Scientist: A loop phenylalanine meets several binder side chains at this site on our target, an arylesterase from Gammaproteobacteria.

The target sequence is: MRAFLRTVLRPLLLGGLFLAAMANTAADDRPVLLLLGDSISAAYGMDLEQGWASLLQQRLNTEGYSLRVANASISGETTAGGRRRIEQLLVKHRPALVIVELGGNDALRGYPITQLRNNLRDMVTKSQNAGAAVLLLAMEAPPNFGARYTSAFRDSFSKVAAQTDARVSDFMLEGIALEAGMMQADGIHPTISAQPRLLDNVWSSLQPMLEPFATQP

The starting minibinder is: MESEEFKLMVRRFKTAYEDGYVTEKNYKINYDLLKAYQEEAEEFTADGFFQFAARMAEEKGIDRSD

Modelled complex:
Amino acid sequence: MRAFLRTVLRPLLLGGLFLAAMANTAADDRPVLLLLGDSISAAYGMDLEQGWASLLQQRLNTEGYSLRVANASISGETTAGGRRRIEQLLVKHRPALVIVELGGNDALRGYPITQLRNNLRDMVTKSQNAGAAVLLLAMEAPPNFGARYTSAFRDSFSKVAAQTDARVSDFMLEGIALEAGMMQADGIHPTISAQPRLLDNVWSSLQPMLEPFATQP
Amino acid sequence: MESEEFKLMVRRFKTAYEDGYVTEKNYKINYDLLKAYQEEAEEFTADGFFQFAARMAEEKGIDRSD
């Protein structure tokens, strides 16, 4: 009687725990693409469904990639702000991919270039150490502080990517920043009509990273 | 009275200049623009300074080239 009770209870308890664990993971277990951005990725001046991050989720679905976009973007966010949040977000989401869309607010605020580069590097290496592949979205600074600052700012994204073996995009606002009707009245934020072009600019660098997440046709 | 954001931008910009990422010409131009914006604005913001500086460059023909 003692041996039978101990033998039967142990297998049943383990079996029950295994089934419960499988049921919980089956509810929402797509790999996560974490988007850590600023007002551009937070869809400033529009509905979230109109923003490029929502269009990204739609394209992942229609192109047959099994990924869920977790948009953790905050309007006004800097690379320092992103650096303070990245560890919590990595624990929360356990992402397979991280996109960093930060630096525009640093440039508007005149942040030192070495500080920008250190913050970007820290976010990339922490994400990689947590098992994520990283895409940096390259940004350009407004001309306020002169060509030496804007050139160093632009170079920072490719330099950090090279130092960390992360991927880097082309200029995220290419064909947007200088196009009539593509920027809001503030001259800072893209319009609703710019969001598909914004996605296209990102997609060209993101798509090679998506192969592990392809679903069967 | 100078806003906290103005003081922070002056400090950051001075650091960028000292680090060699801003020329002496552009340091002087931007310092004068920061002061002029501080005097004009009811609230000093980074976005507002960008818009102010863009307007001044167009209206006054300010050359920011190095």

Colleague: All structures and binding outcomes here are computational estimates, and none has been measured. Mutations belong to the 66-residue binder, and residues numbered above 100 to the target. Each candidate is compared with the template, the best design so far.

Scientist: In helix 1, Arg12 lies along the target from Arg109 to Pro112, hydrogen bonding to Tyr111 and the Arg109 backbone. How does R12N alter recognition?

Colleague: Predicted recognition improves, and this becomes the template. Asn12 keeps the backbone bond and touches Gly110 and Tyr111. Glu5 gains a salt bridge to Arg109, Leu8 reaches Tyr111, and Arg64 reaches Pro143. The shorter side chain probably lets the helix settle closer.

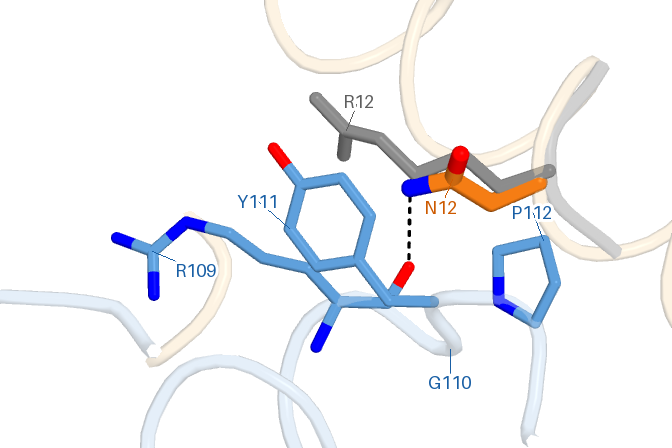
R12N beside Arg109, Gly110 and Tyr111, with the old side chain gray, the new one orange and target residues blue. Dashes in these pictures mark polar contacts in a single prediction; the text follows the consensus of the predictions, so the two can differ.

Scientist: Loop residue Val22 touches Tyr149, and Ala46 in helix 3 touches Leu108 and Arg109. Is V22M+A46S an improvement?

Colleague: No, it's predicted to be on par, so the template stays. Met22 meets Phe145 instead, Ser46 keeps only Leu108, and Arg64 leaves Pro143. Gains and losses may cancel.

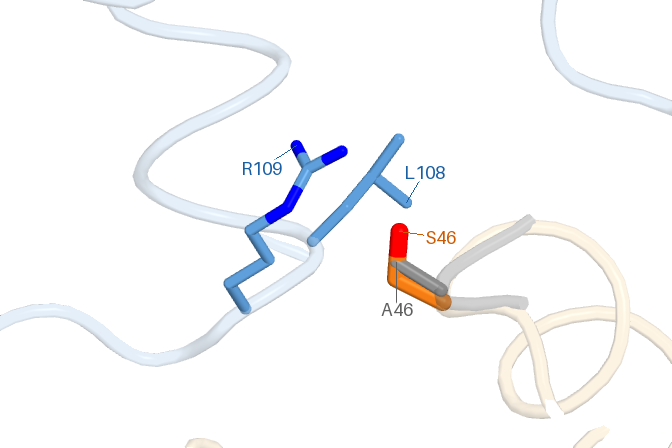
A46S beside Leu108 and Arg109.

Scientist: Asp47 in helix 3 rests against Ile188. Does binding rise after D47E?

Colleague: No, computed binding stays flat, and Asp47 remains. Glu47 keeps Ile188 and adds a salt bridge to Arg109, perhaps worth little because Glu5 already pairs with that arginine.

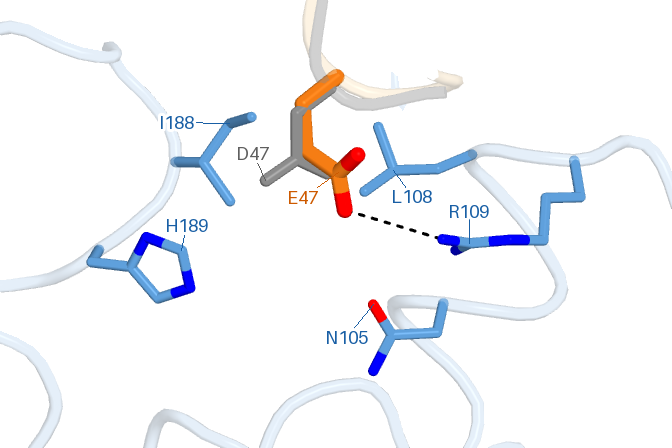
D47E with Arg109 and Ile188.

Scientist: Loop residue Tyr21 touches Ile113 and Ala152, and its backbone bonds to that of Tyr149. Gln51 in helix 3 touches Asp186. Does Y21K+Q51N hold on as well?

Colleague: No, it's expected to hold far less well and is dropped. No reliable bound arrangement emerges. Losing the aromatic ring against a nonpolar patch is a plausible cause, but either mutation could be responsible.

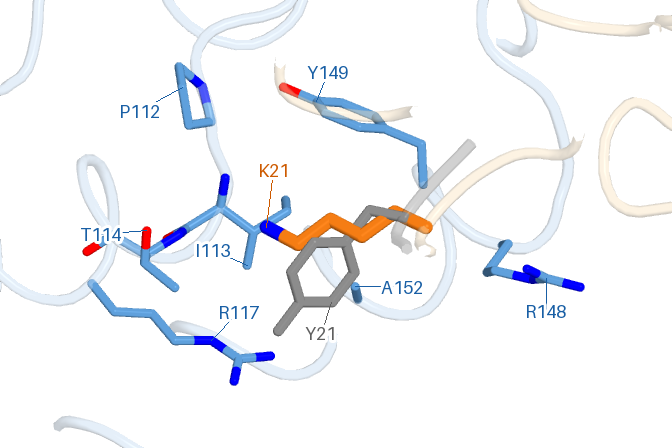
Y21K laid onto the earlier design's pose, near Ile113, Tyr149 and Ala152.

Scientist: Phe13 in helix 1 sits against that loop phenylalanine, Phe145. What does F13Y do to recognition?

Colleague: Modelled recognition is unchanged, so Phe13 stays. Tyr13 meets the same ring, and its hydroxyl apparently adds nothing.

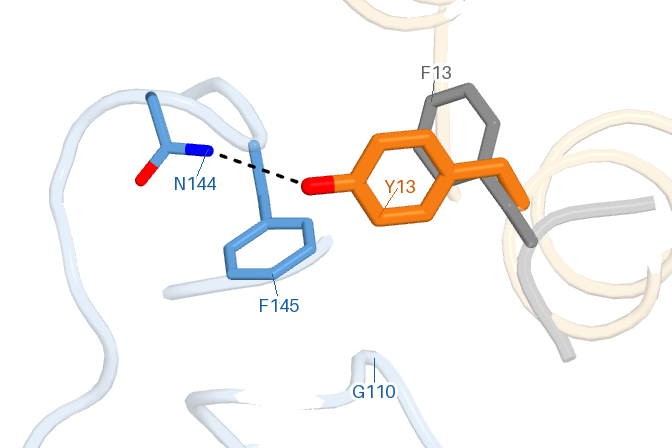
F13Y beside Asn144 and Phe145.

Scientist: Terminal Asp66 touches Gly146 and Ala147 and bonds to the backbones of Ala147 and Arg148. Does D66E improve on the template?

Colleague: No, it's level in the predictions and isn't kept. Glu66 bonds to both backbones through its own, which may make side-chain length unimportant.

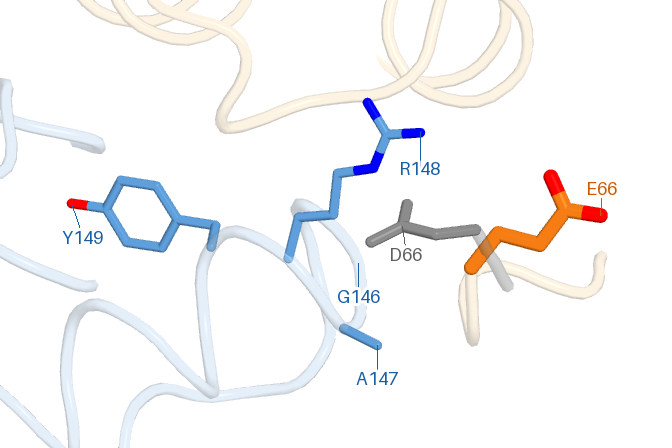
D66E with Gly146, Ala147 and Arg148.

Scientist: Glu5 in helix 1 pairs with Arg109, while Asn26 in helix 2 grazes Phe145 and Gly146. Does E5Y+N26E raise binding?

Colleague: No, predicted binding falls sharply, and the template stands. Tyr5 only brushes Arg109, Glu26 rests on Gly146, and Ala16 loses Tyr149. The missing salt bridge may contribute, though the two mutations aren't separated.

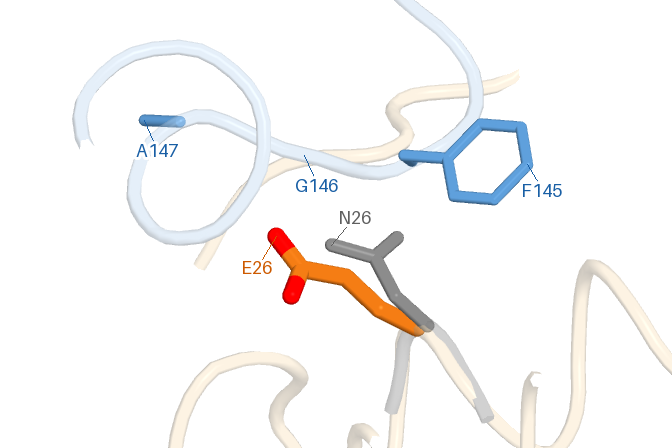
N26E near Phe145 and Gly146.

Scientist: Asn12 bonds to the Arg109 backbone and touches Gly110 and Tyr111. Does the binder hold on as well with N12M?

Colleague: No, its modelled hold is much weaker, so Asn12 stays. The binder sits differently, with Met12 against Pro142 and Phe145. Methionine's side chain cannot donate the hydrogen bond that probably positions helix 1.

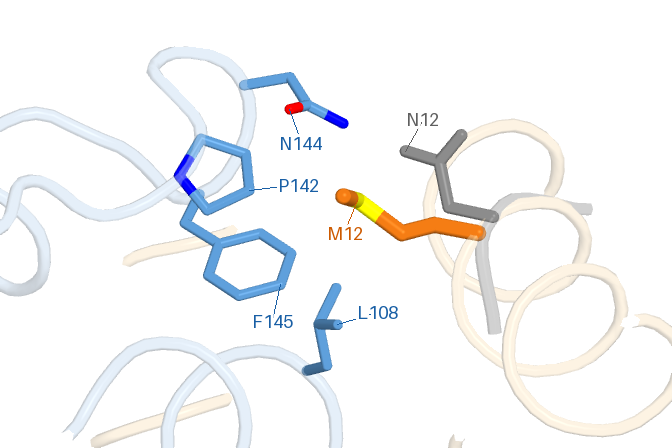
N12M near Pro142 and Phe145, with the old binder laid onto the new pose.

Scientist: In the binder's tail, Arg64 touches Pro143 and Asn144 and hydrogen bonds to the latter. How does R64Y affect recognition?

Colleague: It's predicted to improve, and Tyr64 joins the template. It keeps both neighbors without the hydrogen bond, and Asn26 settles against Phe145. A flat ring likely suits the proline surface better than a flexible, charged chain.

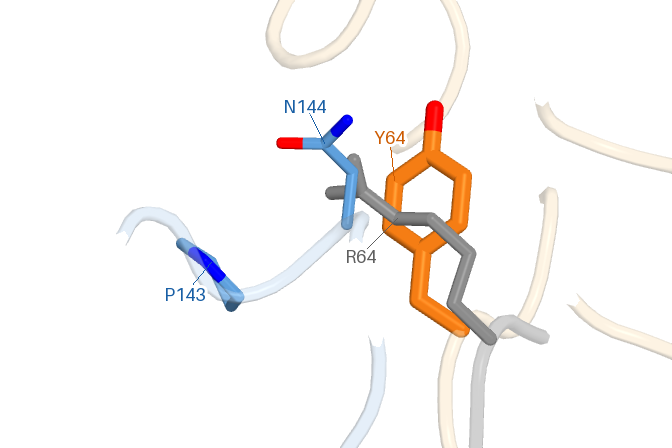
R64Y beside Pro143 and Asn144.

Scientist: Back at Asn12, with its bond to the Arg109 backbone, is N12L an improvement?

Colleague: No, it's a large predicted step backward and is discarded. Leu12 touches Arg109, Gly110 and Phe145 without that bond. The binder's loop gains contacts with Phe145, Arg148 and Tyr149, but Glu5, Leu8 and Met9 lose their partners, suggesting that helix 1 slips.

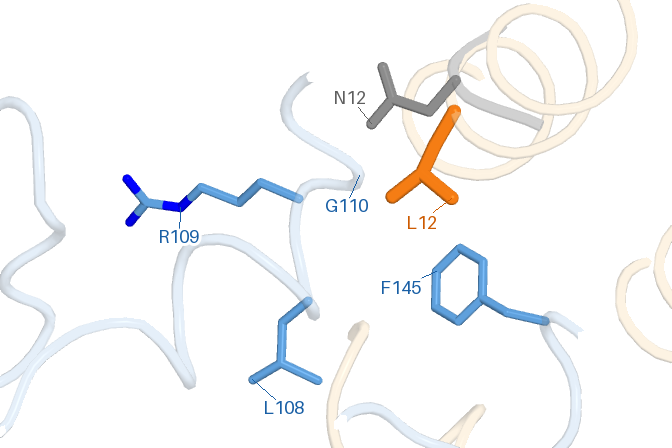
N12L near Arg109, Gly110 and Phe145, with the old binder laid onto the new pose.

Scientist: E5R reverses the charge that pairs with Arg109. Does binding rise?

Colleague: No, computed binding falls, so Glu5 stays. Arg5 finds no lasting partner, and Asn26 leaves Phe145, although Tyr21 gains packing against Tyr149. Replacing attraction with repulsion is the likely cost.

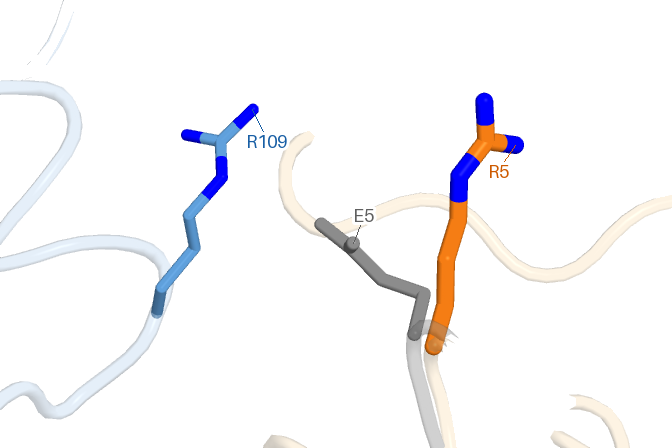
E5R with Arg109.

Scientist: In the template, Asn26 leans on Phe145. Does the N26G candidate still hold on?

Colleague: Yes, just as well by prediction, though it isn't adopted. Gly26 makes no persistent contact, and Asp66 stops packing against Ala147. The Asn26 side chain seems dispensable.

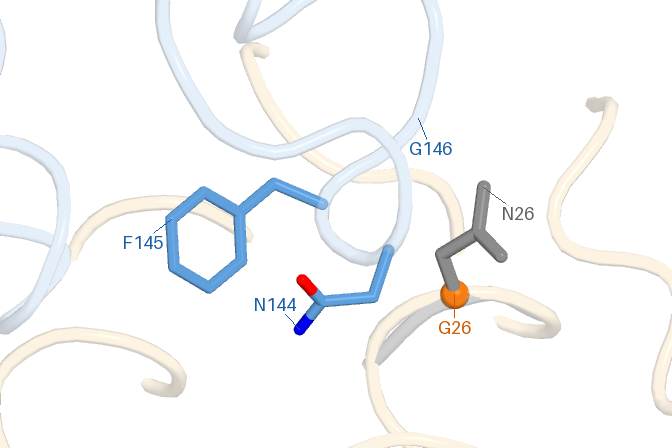
N26G near Asn144, Phe145 and Gly146.

Scientist: Asp47 still touches Ile188. With Tyr64 present, how does D47E alter recognition?

Colleague: Predicted recognition is unchanged, as is the template. Glu47 again keeps Ile188 and bridges to Arg109, while Gln51 loses its packing against Asp186. An extra salt bridge need not bring a net gain.

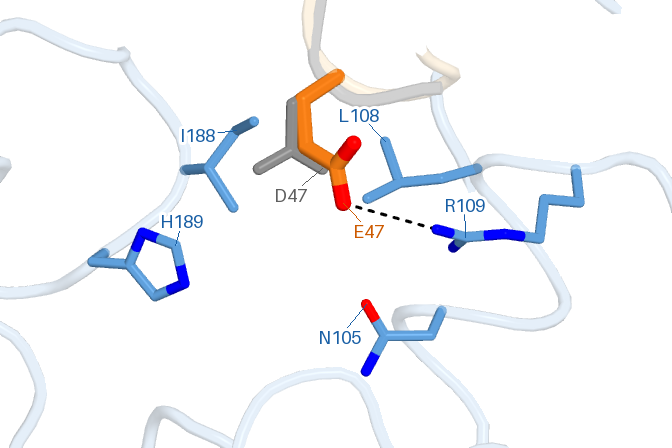
D47E among Leu108, Arg109, Ile188 and His189.

Scientist: Asn12 bonds to the Arg109 backbone, and loop residue Thr23 touches Arg148. Is N12V+T23Y better than the template?

Colleague: No, it's modelled as a major setback and is dropped. Tyr23 adds a hydrogen bond to Arg148, and Phe50 reaches Asn144. Val12 touches Arg109 and Gly110 without the backbone bond, and Glu5, Leu8 and Met9 disengage. The resemblance to N12L implicates valine without clearing Tyr23.

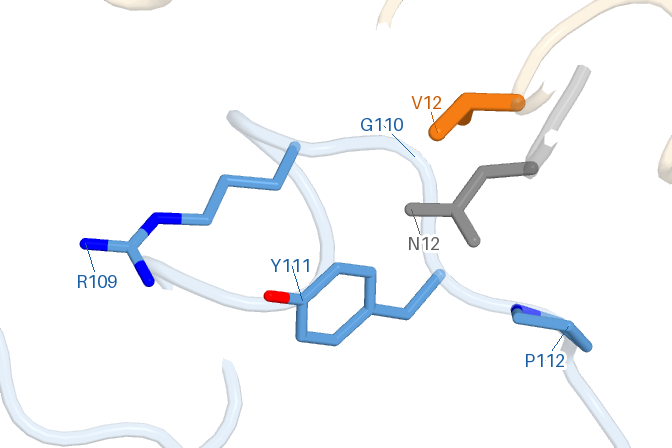
N12V beside Arg109, Gly110 and Tyr111.

Scientist: Met9 in helix 1 touches Arg109, and Phe50 in helix 3 sits among Leu108, Pro142 and Ile188. Does binding increase with M9E+F50L?

Colleague: No, it's predicted to fall, and neither is kept. Both new residues retain the old partners, so the contacts don't explain it. Leucine may fill the space less fully, or glutamate may be costly to bury.

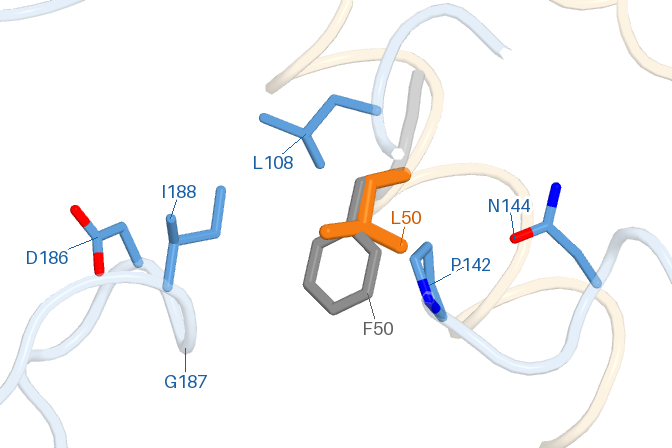
F50L among Leu108, Pro142 and Ile188.

Scientist: Leu8 in helix 1 lies against Tyr111. Does L8F preserve the hold?

Colleague: Yes, the expected hold is about equal, and Leu8 stays. Phe8 keeps Tyr111 and also reaches Arg109, so the extra bulk seems merely tolerated.

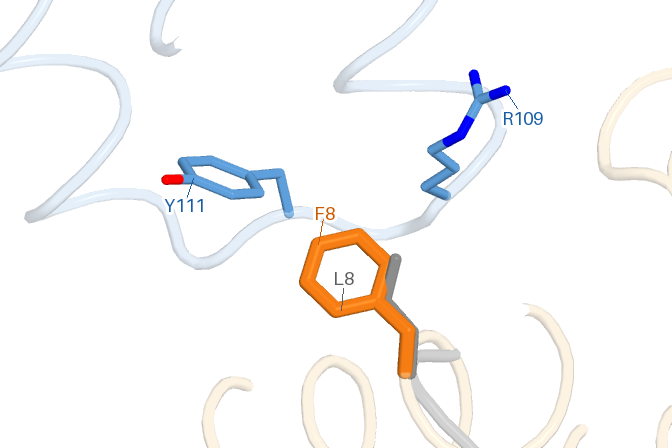
L8F beside Arg109 and Tyr111.

Scientist: Along helix 1, Phe13 touches Phe145 and Ala16 touches Tyr149. How does F13L+A16L change recognition?

Colleague: Computed recognition improves, and both enter the template. Leu13 keeps Phe145, while Leu16 spans Gly110, Pro112 and Tyr149. Asn30 gains Phe145 and Phe50 gains Gly187, though Val22 loses Tyr149. Leu16 may fill space that alanine left empty, but the credit belongs to the pair.

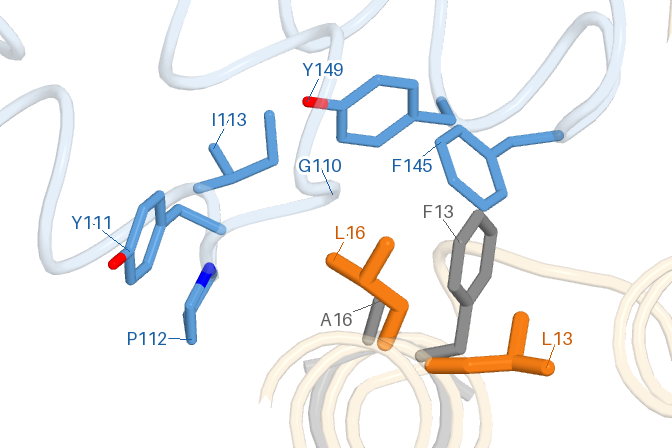
F13L+A16L with Gly110, Pro112, Phe145 and Tyr149.

Scientist: Which candidate is best overall?

Colleague: R12N+F13L+A16L+R64Y, with a confidently modelled interface and predicted binding far better than the start's. Its sequence is: MESEEFKLMVRNLKTLYEDGYVTEKNYKINYDLLKAYQEEAEEFTADGFFQFAARMAEEKGIDYSD

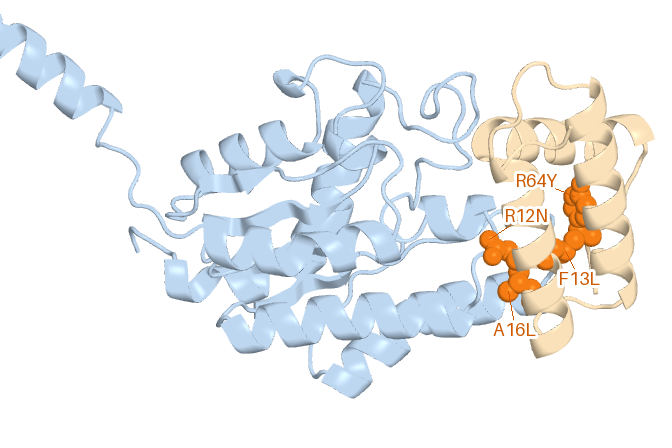
The whole final complex, with the target pale blue, the binder pale orange and side chains that differ from the start as orange spheres.

Scientist: So what does this target want from a binder?

Colleague: The predictions favor a compact hydrogen-bonding side chain, asparagine, at binder position 12 against the Arg109 backbone, and an acidic one at 5 for that arginine's charge. Around these they favor nonpolar packing: leucine or phenylalanine at 8 on Tyr111, leucines together at 13 and 16 against Phe145, Pro112 and Tyr149, and tyrosine at 64 on Pro143.

The rings of Tyr21 and Phe50 look worth keeping, although each was replaced only alongside another mutation. Positions 22, 26, 46, 47 and 66 tolerate some change without predicted gain. The things to avoid are a positive charge at 5 and nonpolar side chains at 12, which appear to unseat helix 1 even while making new contacts.